# Editing a minibinder against a DUF1828 protein

The target is a DUF1828 domain-containing protein from Acidithiobacillus thiooxidans.

Target sequence: MDVKIFAHNGRMLIKSPFSFADCDPLLLYVEKRPDGIVRLTDGGRIRTYLRDENTSSSKGDLEKRIQHILKHMGVGVQEKDGQIFMDVSQDQIRSAVFQLSETIARLMDALER

Starting binder, 63 residues: NVTIEEAKKIAEEYAEKYRDKYGDEALIIALIAAALFLLMNSEELSEPVSLEAFKAFMERILQ

Folding the sequences together gives this model.
């Protein structure tokens, strides 16, 4: 498992242990927002993957499972670019770490099937 | 002082320490926690970033 943490353009990036079907690793981004808020996001990568994967008979079902997971876990989707994100204050960090981790794991599992 | 590479290695150690509790998700949990700590301490740091503080943070998250 070749994971990595690194800094780029004022953000922390995580090369996660998850990969897409083409073996490209999922990168996660951690960045500061105004007012001491921290954003955790996939940078829109999962939507890009969904747009590029076109199996017409299963595409609607996969999109429904993705939306169900996002709604159940309460994570945001930025409409402009498809970012899946959580914006968290410092007093909510522990719950956010677990919530995002579970969300990502469930999303990547859904994409693998 | 904690470097990014040291933080990554320590995150992997915490993932292994807590594997029984969190299973296959232990590693991503630990990596996100480590990245958050580094981010929160990167712009307003009085150098150095404390190894003791980092380990305390990781333990607080994962316990």
């Amino acid at each position: 498992m070749d994971v990595k943490i690194f800094a780029h353009n004022g953000r922390m990036l995580i090369k996660s242990p998850f990969s897409f079907a083409d073996c490209d690793p999922l990168l996660l981004y951690v960045e500061k927002r105004p007012d001491g808020i921290v954003r955790l996001t996939d940078g829109g990568r999962i939507r890009t993957y969904l747009r590029d994967e076109n199996t017409s008979s299963s595409k609607g079902d996969l999109e429904k499972r993705i939306q169900h997971i996002l709604k159940h876990m309460g994570v945001g989707v930025q409409e402009k670019d498809g970012q899946i994100f959580m914006d968290v204050s410092q007093d909510q960090i522990r719950s956010a770490v677990f919530q995002l981790s579970e969300t990502i794991a469930r999303l990547m599992d859904a994409l693998e099937r | 002082n904690v470097t990014i590479e040291e933080a990554k290695k320590i995150a992997e150690e915490y993932a292994e320490k807590y594997r029984d509790k969190y299973g296959d998700e232990a590693l991503i949990i630990a990596l996100i926690a480590a990245a958050l700590f580094l981010l929160m301490n990167s712009e307003e740091l009085s150098e150095p970033v404390s190894l003791e503080a980092f380990k305390a943070f990781m333990e607080r998250i994962l316990q």

All structures and outcomes here were computed, with effects judged by comparing predicted interfaces, and none was measured.

## 1. Leu31Val

Relative to the running best, still the starting design, Leu31Val was predicted to disfavor complex formation. From the binder's second helix, leucine packed against target Val3, Ile5 and Ile14. Valine reached the same residues, but is shorter and less suited to a helix, so it may have fitted less snugly. Leucine stayed.

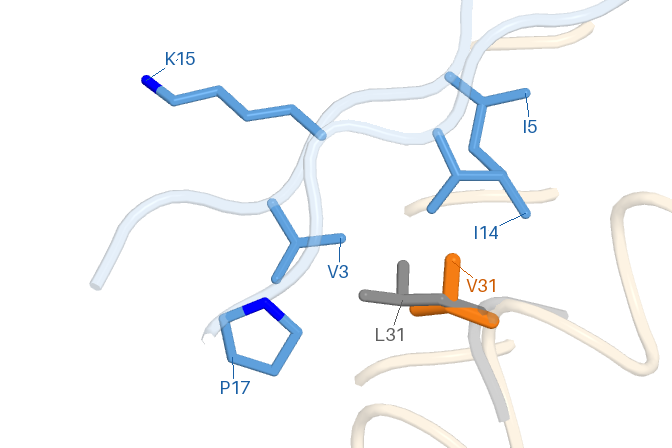
Leu31Val near target Val3, Ile5 and Ile14, with the old side chain gray, the new one orange and target residues blue. Each close-up shows one of several predicted models, with close polar atoms joined by dashes; the text goes by what most predictions agree on, which may be fewer bonds.

## 2. Glu12Asn

Glu12Asn probably left the binder holding the target far less tightly, by prediction. Glutamate, in the first helix, lay against target Val3, whereas asparagine only grazed target Met1. The shorter side chain may have lacked the reach for Val3, and the edit was dropped.

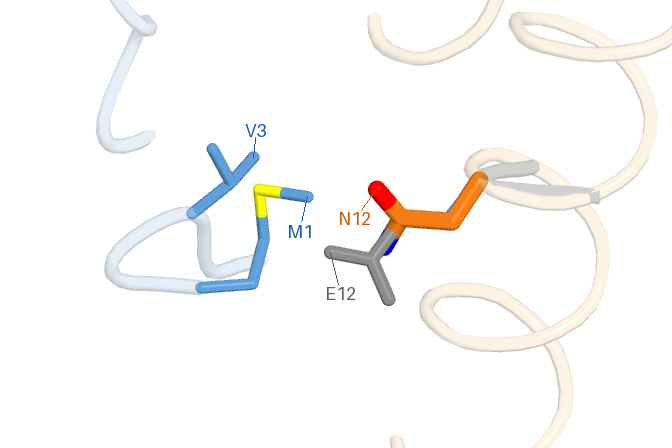
Glu12Asn with target Met1 and Val3.

## 3. Glu25Leu

Predicted binding improved after Glu25Leu. In the second helix, glutamate had touched target Ala105; leucine rested against target Glu102 instead, and binder Tyr22 gained a hydrogen bond to target Arg94. Removing a negative charge near Glu102 plausibly relieved repulsion. This candidate became the running best.

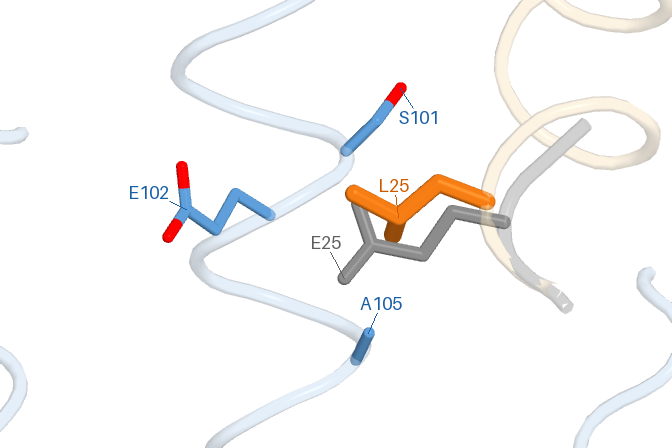
Glu25Leu with target Ser101, Glu102 and Ala105.

## 4. Ile61Arg

Modelled engagement of the target waned sharply with Ile61Arg. Isoleucine, in the third helix, packed against target Arg94 and made a backbone hydrogen bond to it. Arginine kept the packing but lost that bond, and binder Tyr22 lost its bond too. Two neighboring positive charges may have been the trouble, and isoleucine was retained.

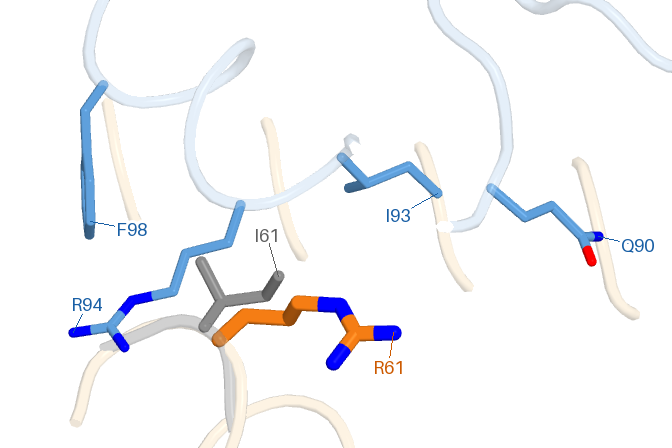
Ile61Arg with target Gln90, Ile93, Arg94 and Phe98.

## 5. Leu38Phe and Gln63Asn

Think of Leu38Phe with Gln63Asn as a predicted upgrade to binding. Phenylalanine, in the second helix, met target Met12 as leucine had, and the terminal asparagine preserved glutamine's backbone hydrogen bond to target Arg94. Binder Leu45 also gained contact with target Gly10. Aromatic rings often pack well against methionine, but neither edit was tested alone, so the credit cannot be assigned. Both were carried forward.

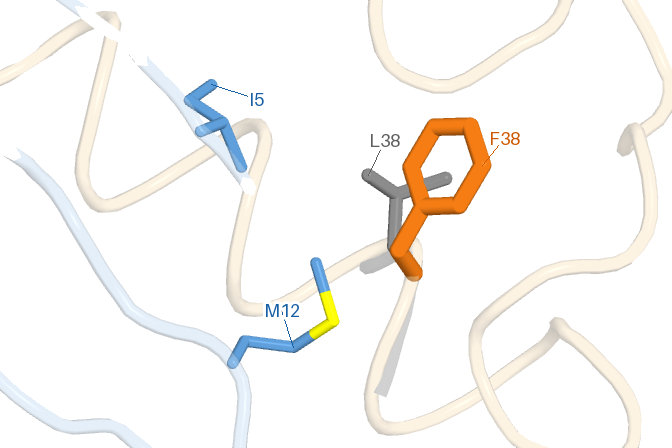
Leu38Phe with target Ile5 and Met12.

## 6. Leu27Pro

Against the running best, Leu27Pro seemed in the prediction to strongly disfavor complex formation. Leucine, early in the second helix, packed against target Pro17, while proline touched target Met1 instead. Binder Asn63 also lost its bond to target Arg94. Losing the Pro17 contact likely mattered, and proline may have strained the helix as well. The edit was discarded.

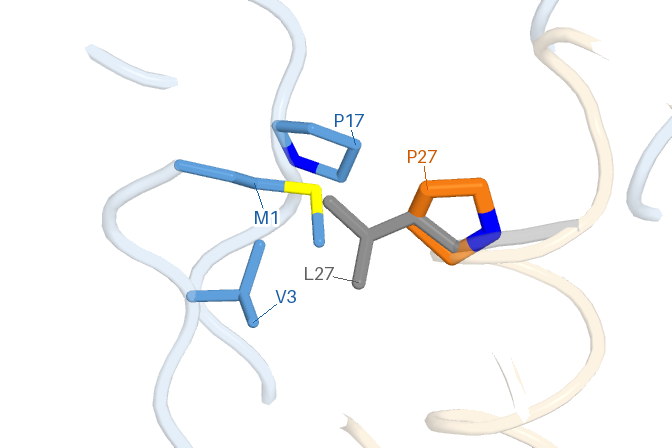
Leu27Pro with target Met1, Val3 and Pro17.

## 7. Leu27Tyr

Leu27Tyr was expected to leave the binder attached much less tightly. Tyrosine made only glancing contact with target Pro17, and binder Lys8 came away from target Val3. The larger ring apparently could not reproduce leucine's fit, so the running best stood.

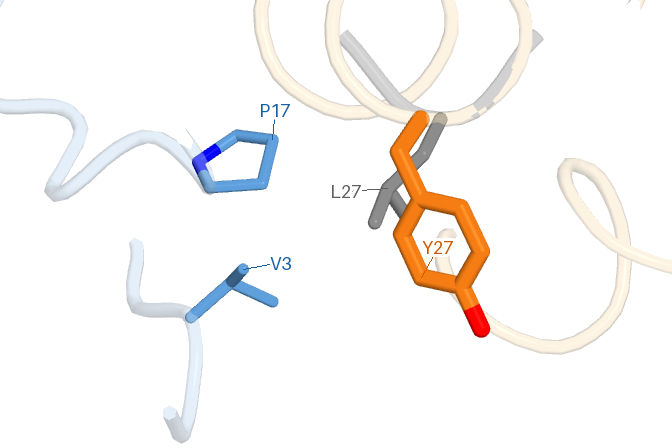
Leu27Tyr with target Val3 and Pro17.

## 8. Asn63Ser

Computed binding remained comparable after Asn63Ser. Both versions of the binder's last residue made a backbone hydrogen bond to target Arg94, which may explain why the side chain mattered little. Asparagine was kept.

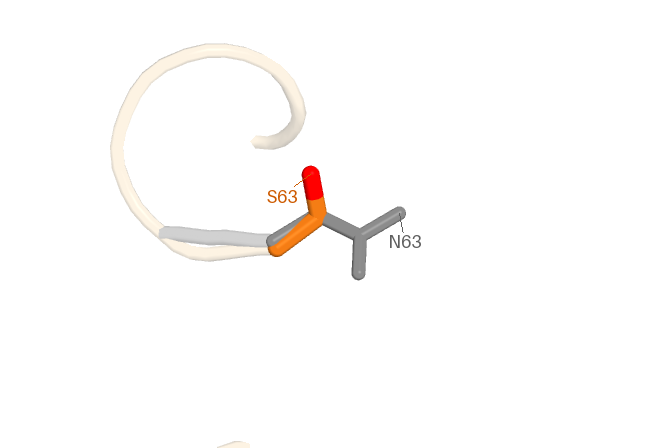
Asn63Ser, with no target residue close enough to be drawn.

## 9. Ala34Glu

Predicted engagement by the Ala34Glu variant fell steeply. Alanine, in the second helix, just brushed target Ile5. Glutamate found no stable target partner, and binder Lys8 lost its contact with Ile5. A longer, charged side chain may have disturbed this hydrophobic edge, and it was not adopted.

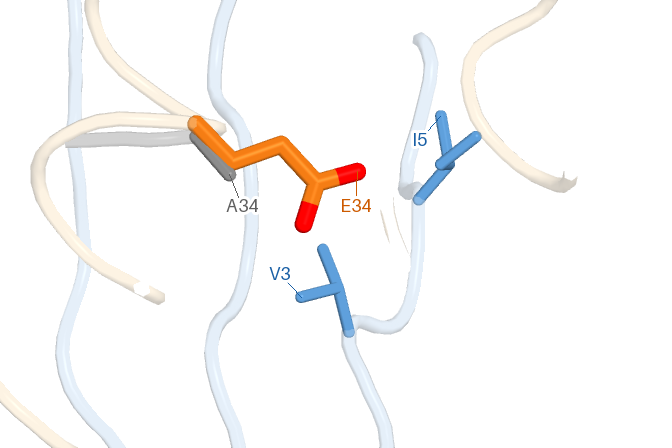
Ala34Glu with target Val3 and Ile5.

## 10. Ile32Val

Ile32Val can be thought of as roughly neutral for predicted binding. Isoleucine, midway along the second helix, contacted target Ile14, Leu28 and Val97. Valine gave up Leu28 but kept the others, suggesting that this site tolerated a slightly smaller hydrophobic residue. The running best was unchanged.

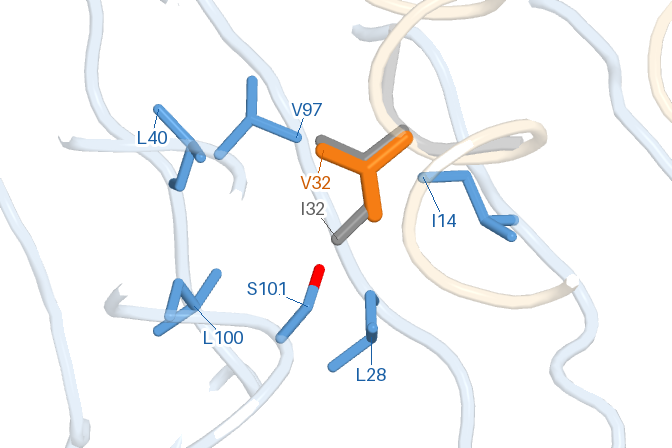
Ile32Val with target Ile14, Leu28 and Val97.

## 11. Phe38Tyr and Asn63Glu

Compared with the running best, Phe38Tyr with Asn63Glu disfavored the modelled complex. Tyrosine still lay against target Met12, and glutamate kept the backbone bond to target Arg94, although binder Ile28 left target Ser16. These contacts did not explain the decline or show which edit caused it. Neither was kept.

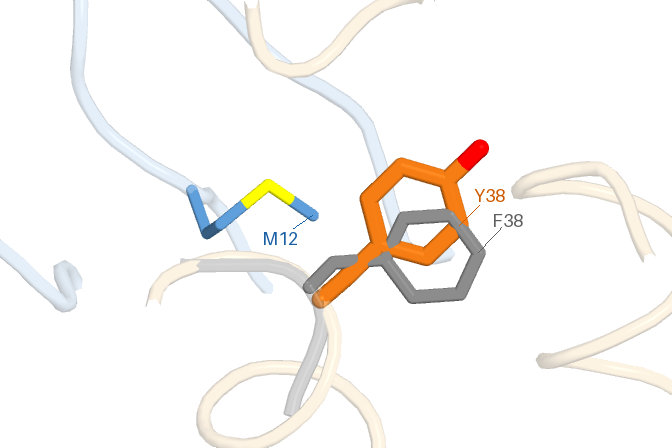
Phe38Tyr with target Met12.

## 12. Ile32Leu

Ile32Leu probably tightened binding, according to the prediction. Yet of isoleucine's target partners, Ile14, Leu28 and Val97, leucine retained only Val97, so the contacts did not account for the gain. Unlike isoleucine and valine, leucine does not branch next to the backbone, and it may have sat more comfortably in the helix. This candidate became the running best.

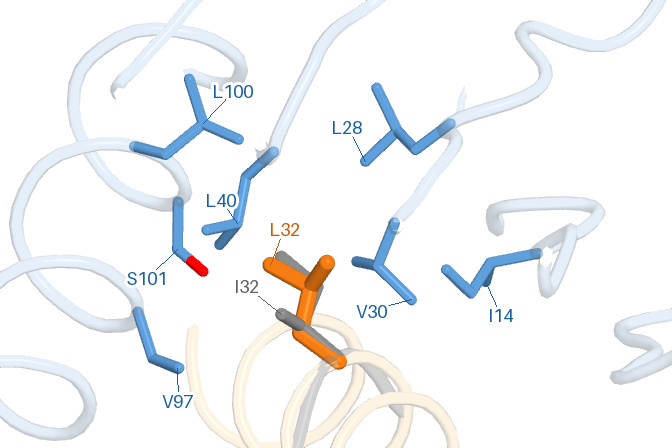
Ile32Leu with target Ile14, Leu28 and Val97.

## 13. Leu39Met

Predicted binding deteriorated greatly after Leu39Met. Late in the second helix, leucine nestled against target strand residues Met12, Val30, Glu31 and Lys32. Methionine kept them all and added target Val38, so lost contacts were not the explanation. Its flexible, unbranched chain may have suited the site less well. Leucine remained.

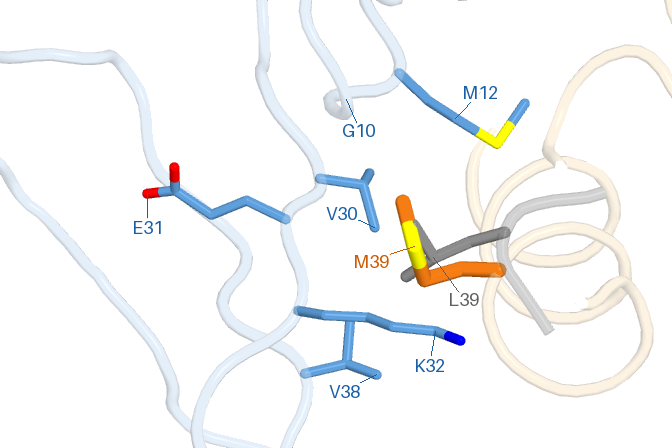
Leu39Met with target Met12, Val30, Glu31, Lys32 and Val38.

## 14. Phe38Ile and Leu39Arg

With Phe38Ile and Leu39Arg, computed engagement waned dramatically, and the binder adopted a different pose. Isoleucine had no lasting target contact where phenylalanine had met target Met12. Arginine abandoned leucine's site, forming a salt bridge with target Glu102 and touching target Ala105. A charge may have been hard to bury in the original site, though the edits' effects could not be separated. Both were dropped.

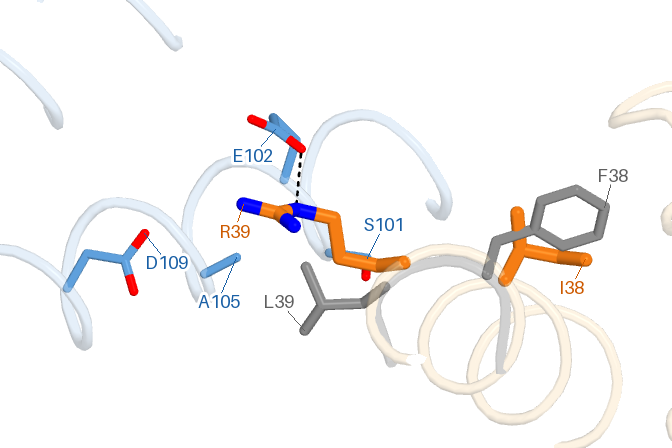
Leu39Arg and Phe38Ile with target Glu102 and Ala105, the old binder laid onto the new pose.

## 15. Ile29Val

Think of Ile29Val as making little difference to expected binding. From the second helix, both residues packed against target Val97 and Phe98, so isoleucine's extra carbon seemed dispensable. With no clear gain, isoleucine stayed.

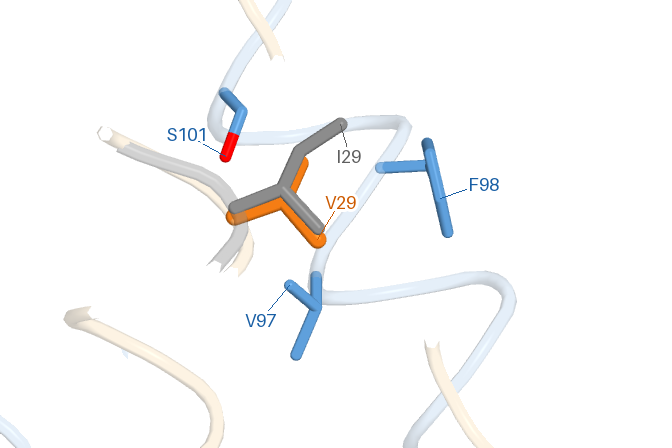
Ile29Val with target Val97, Phe98 and Ser101.

## 16. Leu27Phe

Relative to the running best, Leu27Phe was predicted to disfavor complex formation heavily. Phenylalanine contacted target Met1 in place of Pro17. Like proline and tyrosine, it failed to preserve leucine's packing on Pro17, suggesting that shape mattered here beyond hydrophobicity alone. It was set aside.

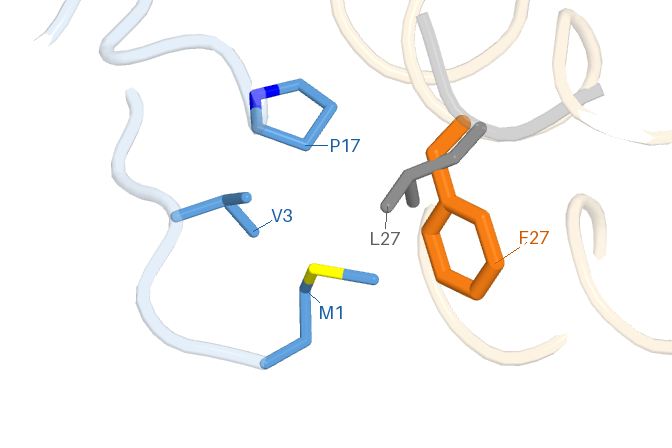
Leu27Phe with target Met1, Val3 and Pro17.

## 17. Ile4Glu

Ile4Glu likely loosened modelled binding a great deal. Isoleucine, near the start of the first helix, covered target Ile5 and Met12; glutamate reached only Ile5. Binder Lys8 and Glu12 also lost their contacts with target Ile5 and Val3, respectively. A charge on this hydrophobic patch may have unsettled the helix's placement, and the edit was not kept.

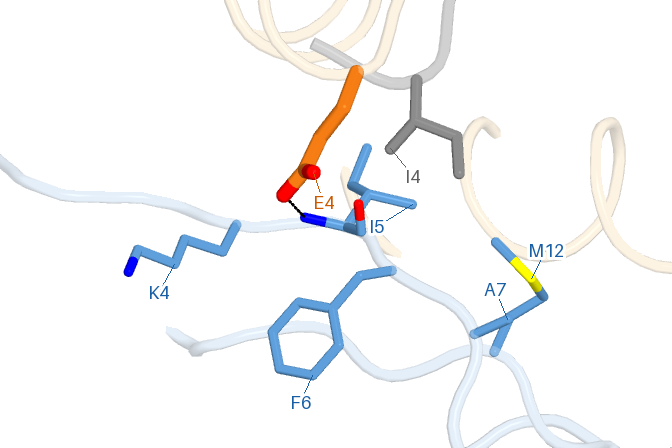
Ile4Glu with target Ile5 and Met12.

## The best design

The best design carried Glu25Leu, Ile32Leu, Leu38Phe and Gln63Asn. It was predicted to bind far better than the starting design, with a confidently modelled interface.

Final binder: NVTIEEAKKIAEEYAEKYRDKYGDLALIIALLAAALFFLMNSEELSEPVSLEAFKAFMERILN

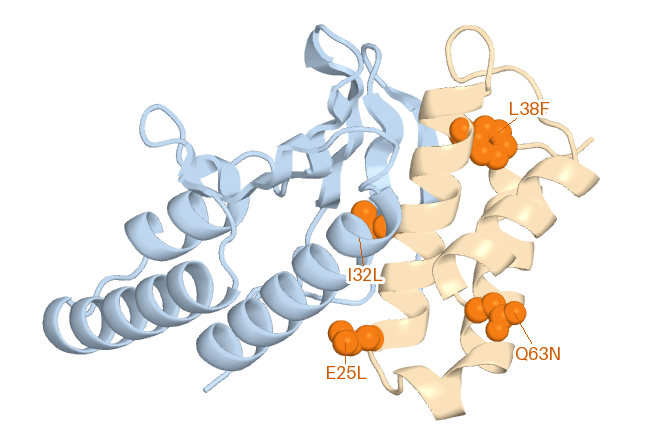
The final complex, with the target pale blue, the binder pale orange and side chains that differ from the start as orange spheres.

## What this target wants from a binder

The predictions favored a largely hydrophobic second helix lying across the target's strands and adjoining helix. They preferred leucine at binder position 27 against target Pro17, at 31 against target Val3, Ile5 and Ile14, at 32 against target Val97, and at 39 against target Met12 and Val30. Position 25 favored leucine over glutamate beside target Glu102, while 29 accepted isoleucine or valine. Phenylalanine at 38, against target Met12, was favored only as part of a paired edit.

On the flanking helices, the predictions favored binder Ile4 on target Ile5 and Met12, Glu12 reaching target Val3, and Ile61 beside target Arg94. Binder position 63 accepted asparagine or serine.

The changes to avoid, by these predictions, were negative charges at binder positions 4 and 34, a positive charge at 61, proline or aromatic rings at 27, shortening to asparagine at 12 or valine at 31, and methionine at 39. Side-chain fit appeared to matter more than the number of target residues touched.